Target, the succinoglycan biosynthesis protein ExoI from the Rhizobium/Agrobacterium group: MFLAGIVWLAFTQAAHATPVEYFELREGAVLESGDTWSLHGQRYRLYGVQSCLRGTVFTNNVGVKQDCGGASLAVLVAFIRDTHPSCAPIAKASSITYVVCFATIAGERLDLGTMLIAEGYAFAALDARGLPINTVYSVAEQQARNRKVGLWQFPDIAHPAILLGRAAKSDQERSK

Starting nanobody (VHH): EVQLVESGGGLVQAGGSLRLSCVASGITVKGRLMAWYRQPPGNERDWVATIGETWTLYADSVKGRFTVSRDNAKNTLYLQMNSLEPEDTATYYCWDARKFIWGQGTLVTVSS

Folding the sequences together gives this model.
């Protein structure tokens, strides 16, 4: 029995390389926050992830107030340096390209958004109705919150989605 | 082992239609963030469409002509392509955002 797949594979080998739509999140990127950066004039954002906003604070274990947005950005920097994540675009809106990124750790491709949220250094983003944009991230956030890891260990941590909801309401009123 | 297998490509005249299929094994397509990409001959790969839990998004070049959907019972992702143009000629790839894997691709040729 001749394998029709052999003819198919010959066609694919001759016409196609494995798609490489991944680009590295690496040095040269200007980090704006724990979920957003710019590179060569293009803005990128992790899909479904919301980091702490700059200017918001939490009180650490020795009673000192720290900037939550700065803490989130520092964690992202460390992840980039340690794992060299790869990213693929999954949506484009105006001036922002939304991406999903992964790091290869011990031979496994692990979603960057999941790792940040599961470790408690980012939050699941919500849509305009207050629903999770990505349910997998919502589950990871609930687990991180229940385990009190990362930022969740601090009782005065403010969920950034609540703050963004207030800001979005103000922007709507101003733009009318 | 996770695998994505695209099919349904072929030769079609401009203005025609094709439906591509991506059969998944080792994962369940229901509610999963998945996408279609295409690589025109001699060119870089372009994003085409994304399907999430409750939403779909399309590249401007295909909006209104292409529709991404899924059949959970068959564990299959679809790309319905209408009003095809010669510039739609490409190898089309299915992609999964949780495992970061591609299928082998299916060739679509649109003749004028």
């Amino acid at each position: 029995m001749f394998l029709a797949g052999i003819v198919w594979l010959a066609f694919t080998q001759a016409a196609h390389a494995t798609p490489v739509e991944y680009f590295e999140l690496r040095e040269g990127a200007v980090l704006e926050s724990g979920d957003t950066w710019s590179l060569h004039g293009q803005r990128y954002r992790l899909y479904g992830v919301q980091s702490c906003l700059r200017g918001t604070v939490f009180t650490n274990n020795v009673g000192v107030k720290q900037d939550c947005g700065g803490a989130s950005l520092a964690v992202l920097v460390a992840f980039i340096r340690d794992t060299h994540p790869s990213c693929a675009p999954i949506a484009k809106a105006s001036s922002i390209t939304y991406v999903v990124c992964f790091a290869t750790i011990a031979g496994e491709r692990l979603d960057l958004g999941t790792m940040l949220i599961a470790e408690g250094y980012a939050f699941a983003a919500l849509d305009a109705r207050g629903l999770p944009i990505n349910t997998v991230y919502s589950v990871a956030e609930q687990q991180a919150r229940n385990r009190k890891v990362g930022l969740w260990q601090f009782p005065d941590i403010a969920h950034p989605a609540i703050l963004l909801g207030r800001a979005a309401k103000s922007d709507q009123e101003r733009s009318k | 082992e996770v695998q994505l297998v695209e099919s349904g490509g072929g030769l079609v005249q401009a203005g025609g239609s094709l439906r591509l299929s991506c059969v998944a094994s080792g994962i369940t397509v229901k509610g999963r963030l998945m996408a279609w990409y295409r690589q025109p001959p001699g060119n870089e790969r372009d994003w085409v469409a994304t399907i999430g839990e409750t939403w779909t998004l399309y590249a401007d070049s295909v909006k209104g002509r292409f529709t991404v959907s899924r059949d959970n019972a068959k564990n299959t992702l679809y790309l319905q392509m209408n009003s095809l143009e010669p510039e739609d000629t490409a190898t089309y790839y299915c992609w999964d955002a949780r495992k970061f894997i591609w299928g082998q691709g299916t060739l679509v040729t649109v003749s004028s």

The site spans target strands carrying Ala88 to Lys92, Val100 to Phe102, Arg109 and Asp111, loops around Tyr22, Tyr47 and Asp127 to Asn134, and helical Thr135 and Val136. The nanobody meets it with all three CDRs and several framework residues. Numbering is sequential along each chain and follows no antibody scheme. Every structure and binding outcome here is computed rather than measured.

Trial 1 puts Leu33Tyr into CDR1, and it scores below the starting design. Leu33 rests against target Tyr47 and Ile90. With tyrosine there, the nanobody cannot be placed reliably, so poor accommodation of the larger, more polar ring is only an inference.

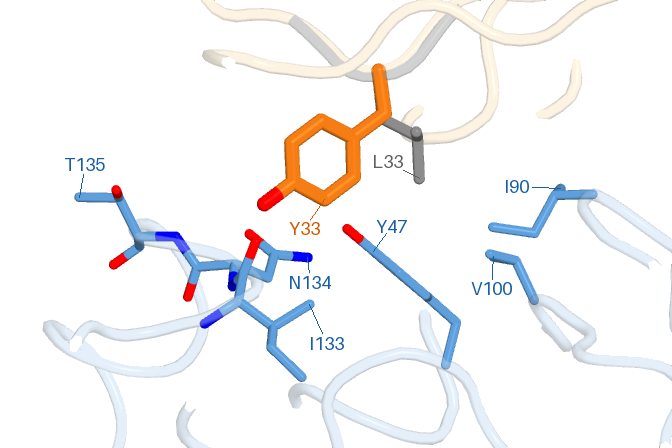
Leu33Tyr overlaid on the earlier pose, with the old side chain gray, the new one orange, and target residues including Tyr47 and Ile90 blue. The close-ups each come from a single predicted structure, whose polar contacts are dashed; the text counts only contacts that most of the models share.

Trial 2, Glu53His with Thr54Tyr in CDR2, is predicted to bind worse than the start. Glu53 hydrogen bonds to target Thr135, while Thr54 has no consistent partner. The variant's placement is uncertain, and either losing the carboxylate or adding a bulky neighbour could be responsible.

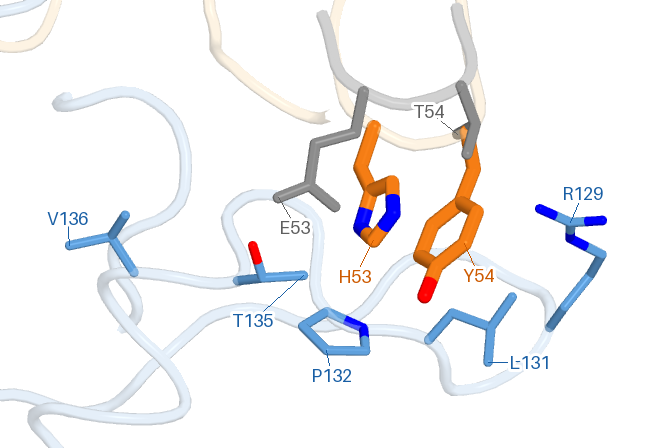
Glu53His and Thr54Tyr near target Arg129, Leu131 and Thr135.

In trial 3, Leu33Pro gives a predicted loss against the start. No dependable complex emerges. Proline restricts the backbone and lacks leucine's reach, so it probably cannot cover target Tyr47 and Ile90 as well.

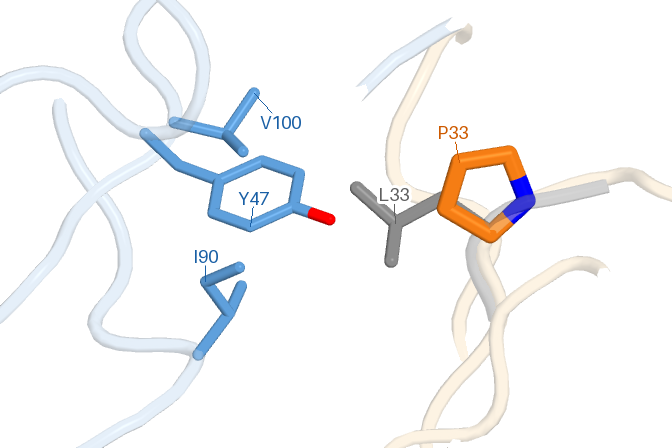
Leu33Pro overlaid on the earlier pose, beside target Tyr47, Ile90 and Val100.

Trial 4 combines Lys30Ser in CDR1 with Trp55Tyr in CDR2 and scores far above the start, becoming the running best. Binder position 30 has no steady partner before or after. Tyr55 keeps tryptophan's packing and hydrogen bond with target Tyr47, and adds a hydrogen bond to the backbone of target Ile133. Elsewhere, binder Trp95 gains contact with target Val100, while binder Arg45 loses its bond to the target Val20 backbone and binder Phe100 leaves target Cys101.

Tyrosine plausibly suits this spot because it remains aromatic while offering a hydroxyl that can both donate and accept hydrogen bonds. Still, the mutations arrive together, so the credit belongs to the pair.

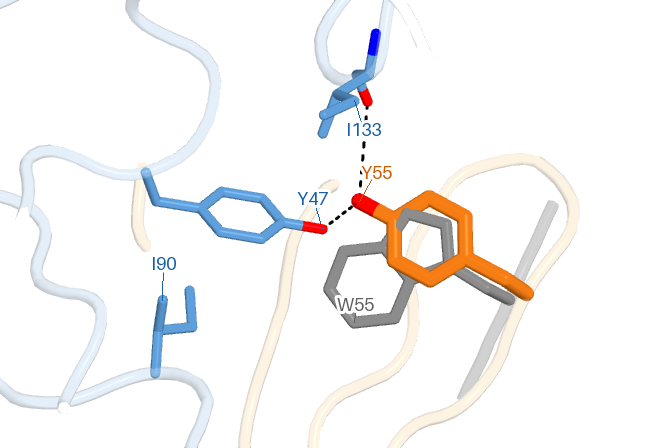
Trp55Tyr with target Tyr47, Ile90 and Ile133.

Trial 5 makes Thr50Arg in CDR2 and Phe100Lys in CDR3, and is expected to be a much weaker binder than the running best. Thr50 hydrogen bonds to the backbone of target Ile90. Binder Phe100 lies against target Val100, Phe102, Arg109 and Asp111, and its backbone bonds to target Tyr22 and Arg109. The variant has no trustworthy pose. Long, charged side chains may be costly to bury at either spot, even with an aspartate nearby.

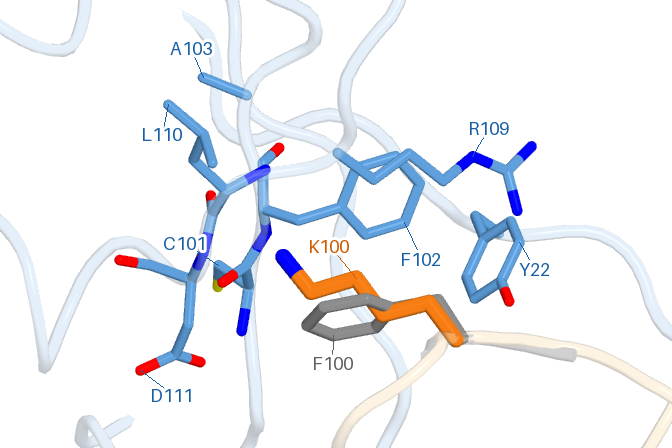
Phe100Lys overlaid on the earlier pose, among target Tyr22, Phe102, Arg109 and Asp111.

Trial 6, Leu57Phe in CDR2 with Ala97Val in CDR3, scores below the running best. Both original residues only graze the target, whereas Phe57 packs against target Tyr47 and Ala91, and Val97 against target Ile90 and Val100.

However, the nanobody shifts. Its Tyr55 gives up target Tyr47 for a hydrogen bond to target Asp127, and its Trp95 loses the bond to target Tyr22. Binder Arg45 and Glu53 pick up target Pro19 and the Thr135 backbone, respectively. The added local packing seems not to repay the rearrangement.

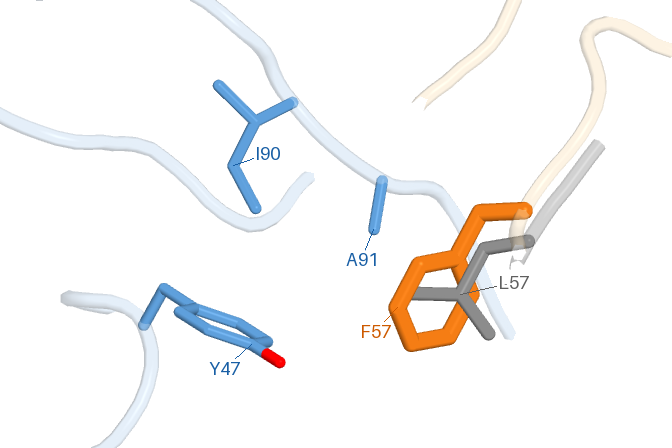
Leu57Phe beside target Tyr47, Ile90 and Ala91.

Thr50Asn and Leu57Ala, in trial 7, bring a large predicted loss. With no reliable pose, the reasons are tentative. Asparagine can hydrogen bond, but may not reach the target Ile90 backbone with threonine's geometry, and alanine probably forfeits leucine's light contact with target Tyr47, Ile90 and Ala91.

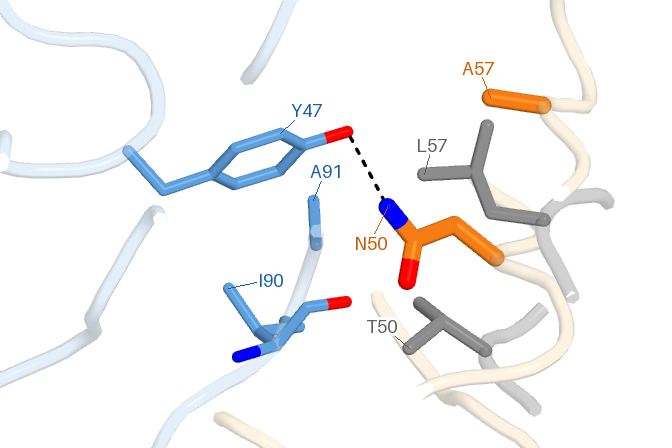
Thr50Asn and Leu57Ala with target Tyr47, Ile90 and Ala91.

Trial 8 pairs Thr50Val with Trp95Leu in CDR3 and is predicted to bind far worse. Trp95 spans target Tyr22, Ala88, Ile90 and Val100, and hydrogen bonds to that tyrosine. Leucine offers less surface and no side-chain donor, while valine copies threonine's shape without its hydroxyl. Either could explain why no clear binding mode appears.

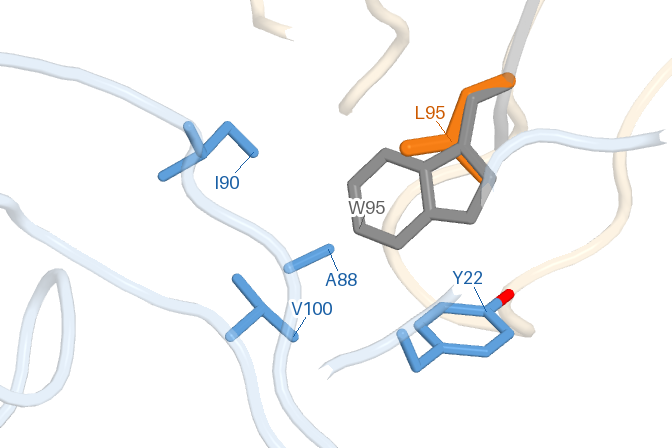
Trp95Leu overlaid on the earlier pose, with target Tyr22, Ala88, Ile90 and Val100.

In trial 9, Leu33Ile with Arg98Lys in CDR3 scores far below the running best. Leu33 sits against target Tyr47, and Arg98 only brushes target Val136. Both swaps look conservative, yet the complex becomes uncertain. Isoleucine's branching next to the backbone may fit poorly, though its effect is not separated from lysine's.

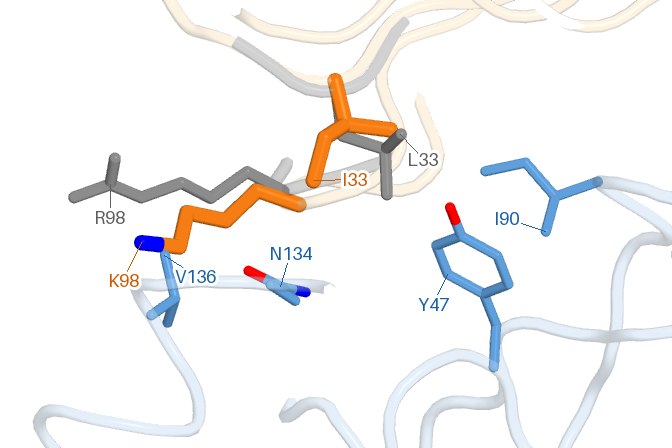
Leu33Ile and Arg98Lys overlaid on the earlier pose, near target Tyr47, Ile90 and Val136.

Trial 10 is Phe100Ala alone, and the predicted loss is large. Alanine could in principle keep the backbone bonds to target Tyr22 and Arg109, but the nanobody no longer settles convincingly. This suggests that the ring's packing around target Val100 and Phe102 anchors CDR3.

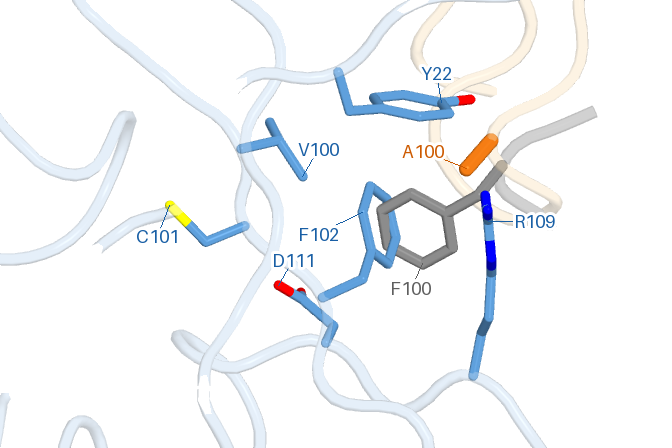
Phe100Ala among target Tyr22, Val100, Phe102 and Arg109.

With Arg98Gln, trial 11 is predicted to bind better and becomes the running best. Glutamine skims target Val136 just as arginine does, so the local contacts do not explain the gain. Elsewhere, binder Thr54 acquires a hydrogen bond to target Arg129, which may point to an indirect effect.

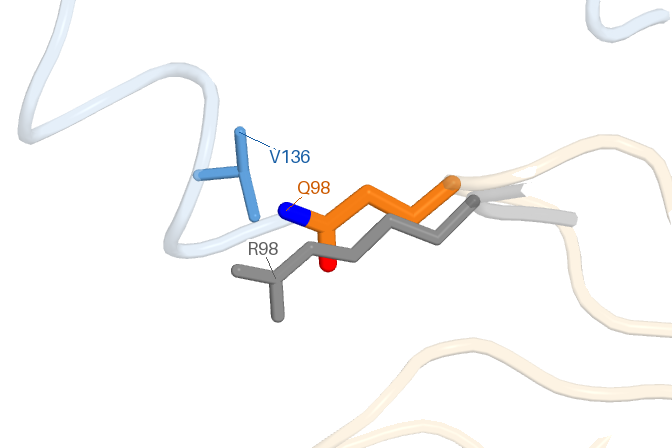
Arg98Gln beside target Val136.

Trial 12, Leu33Ala plus Phe100Leu, scores far below the new running best. In that design, Leu33 covers target Tyr47 and Ile90, and binder Phe100 again reaches target Cys101 alongside its other partners. Trimming both probably removes too much hydrophobic surface, although there is no dependable pose to inspect.

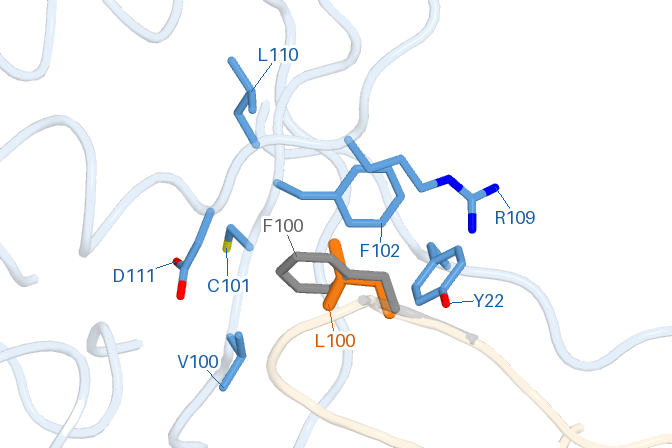
Phe100Leu overlaid on the earlier pose, near target Val100, Cys101 and Phe102.

Trial 13 introduces Tyr55Met and Phe100Val, giving what is expected to be a much weaker binder. Tyr55 both packs and hydrogen bonds with target Tyr47 and Ile133. Methionine lacks its hydroxyl, and valine is much shorter than phenylalanine. The variant cannot be positioned with confidence, perhaps because two aromatic contacts go at once.

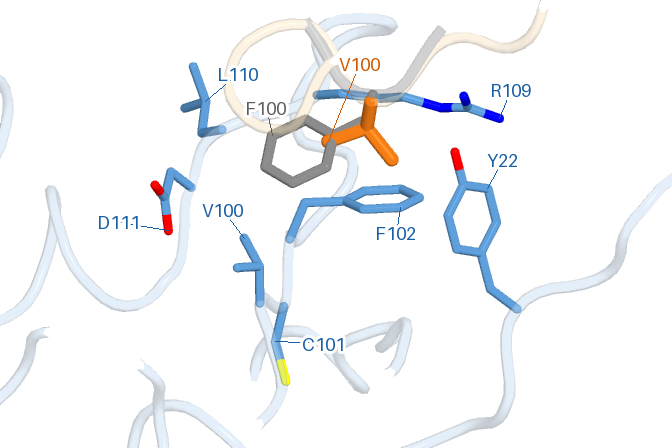
Phe100Val overlaid on the earlier pose, near target Val100, Phe102 and Arg109.

In trial 14, Glu53Asp with Phe100Met scores below the running best. Asp53 packs against target Thr135, which glutamate hardly touches in the running best. Met100 keeps the backbone bonds and most of the packing, trading target Cys101 for Leu110, and binder Thr54 gains target Leu131. These contacts do not readily explain the loss, though flexible methionine may be an imperfect substitute for a rigid ring.

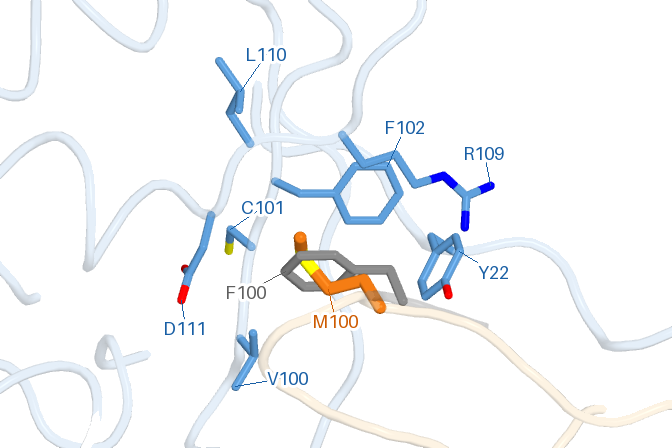
Phe100Met with target Cys101, Phe102, Arg109 and Leu110.

Trial 15, Leu33Val with Thr54Glu, is predicted to bind far worse. Glutamate might seem a good partner for target Arg129, to which Thr54 bonds, but target Asp127 is also nearby. Charge repulsion, or valine's shorter reach toward target Tyr47 and Ile90, could be at fault. The pose is too uncertain to tell.

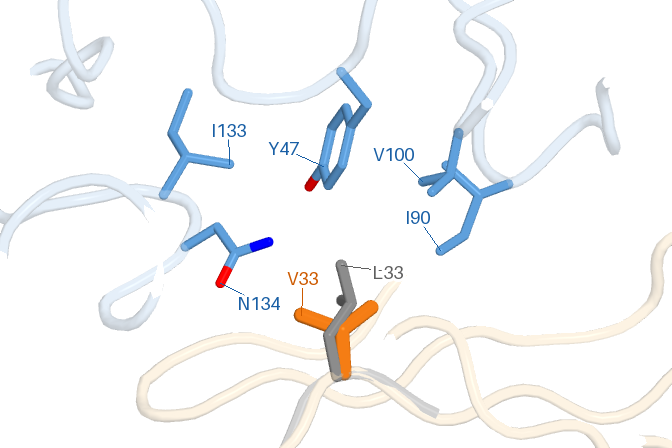
Leu33Val overlaid on the earlier pose, beside target Tyr47, Ile90 and Ile133.

Trial 16 combines Thr50Ser with Ile101Leu in CDR3, for a large predicted loss. Serine keeps the bond to the target Ile90 backbone but loses the packing on that residue, and Leu101 drops a faint contact with target Tyr22. The nanobody moves, and its Leu33, Thr54 and Tyr93 lose target Ile90, Arg129 and Val20, respectively. Threonine's methyl group may therefore matter alongside its hydroxyl, though Ile101Leu could contribute.

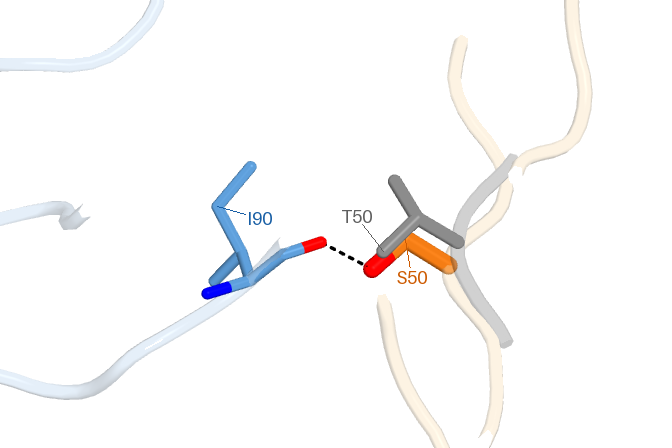
Thr50Ser beside target Ile90.

Thr50Gly and Tyr55Leu put trial 17's score far below that of the running best. Glycine removes the side chain that holds target Ile90, and leucine cannot reproduce tyrosine's hydrogen bonds to target Tyr47 and Ile133. Both are plausible causes, but no firm pose is available.

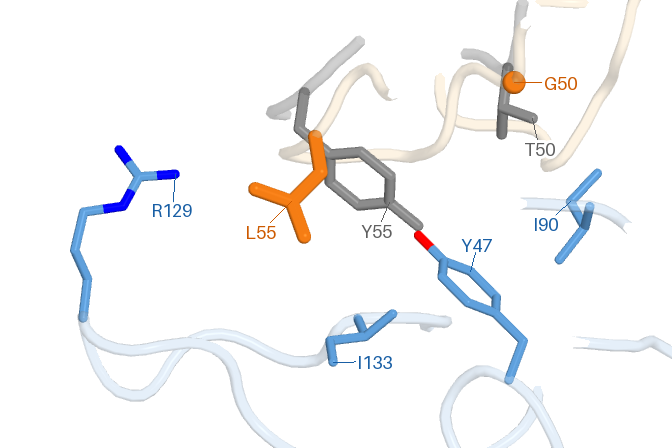
Tyr55Leu and Thr50Gly with target Tyr47, Ile90 and Ile133.

Trial 18, Thr54Arg with Leu57Phe, is expected to be a much stronger binder and becomes the running best. In place of threonine's bond to target Arg129, Arg54 forms a salt bridge with target Asp127, lies along Leu131 and hydrogen bonds to the Pro132 backbone. Phe57 turns glancing contact with target Tyr47 and Ala91 into packing. Binder Tyr55 switches from target Tyr47 to Asp127, and binder Leu33 loses target Ile90.

Arginine's long aliphatic stem and charged tip appear well matched to this mixed loop. Leu57Phe also features in the predicted loss of trial 6, so it is no guarantee of a gain, and neither mutation is tested alone.

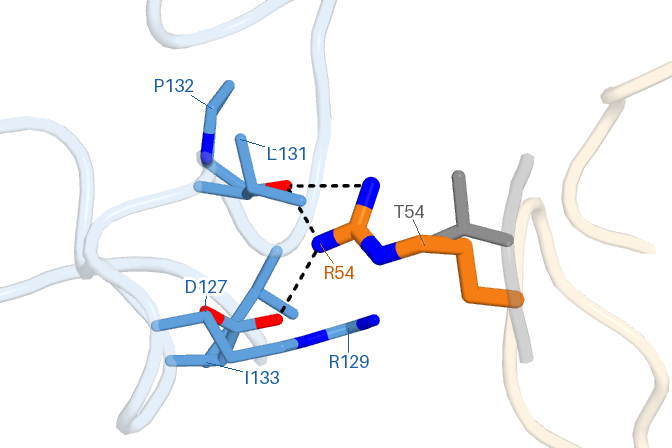
Thr54Arg with target Asp127, Arg129, Leu131 and Pro132.

That design is the overall best. It carries Lys30Ser, Thr54Arg, Trp55Tyr, Leu57Phe and Arg98Gln, has a confidently modelled interface, and is predicted to bind far better than the start.

Final nanobody: EVQLVESGGGLVQAGGSLRLSCVASGITVSGRLMAWYRQPPGNERDWVATIGERYTFYADSVKGRFTVSRDNAKNTLYLQMNSLEPEDTATYYCWDAQKFIWGQGTLVTVSS

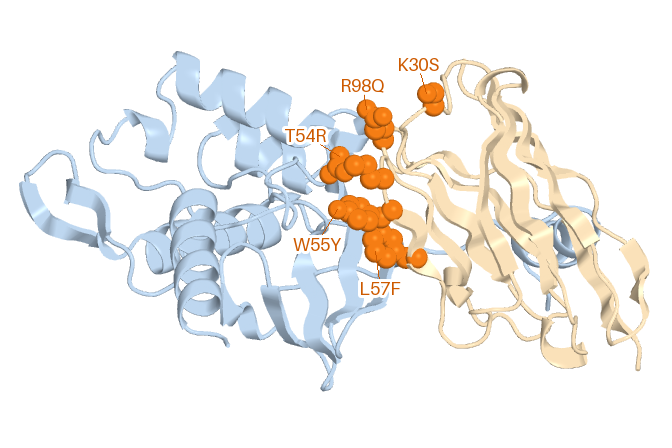
The whole final complex, with the target pale blue, the binder pale orange and side chains that differ from the start as orange spheres.

For this target, the predictions favor large aromatics in CDR3: Phe100 against the target patch around Phe102 and Arg109, and Trp95 spanning target Tyr22 and Ile90. They also favor binder Leu33 against target Tyr47, and binder Thr50, which offers target Ile90 both packing and a hydrogen bond. Framework Tyr37 and Trp47 meet the target strand around Pro89, while framework Arg45, Tyr93 and Trp102 cover target Thr18 to Tyr22, though none of these is varied.

In CDR2, the favored combination is a long cation at 54 and tyrosine at 55, both engaging target Asp127, with phenylalanine at 57 over target Tyr47 and glutamate at 53 bonding to target Thr135. Neutral glutamine is preferred to arginine at binder position 98. The predictions argue against shrinking binder Phe100 or reshaping Leu33 and, on evidence from paired mutations only, against replacing Thr50 or Trp95. Extra packing also deserves caution when it shifts the rest of the interface.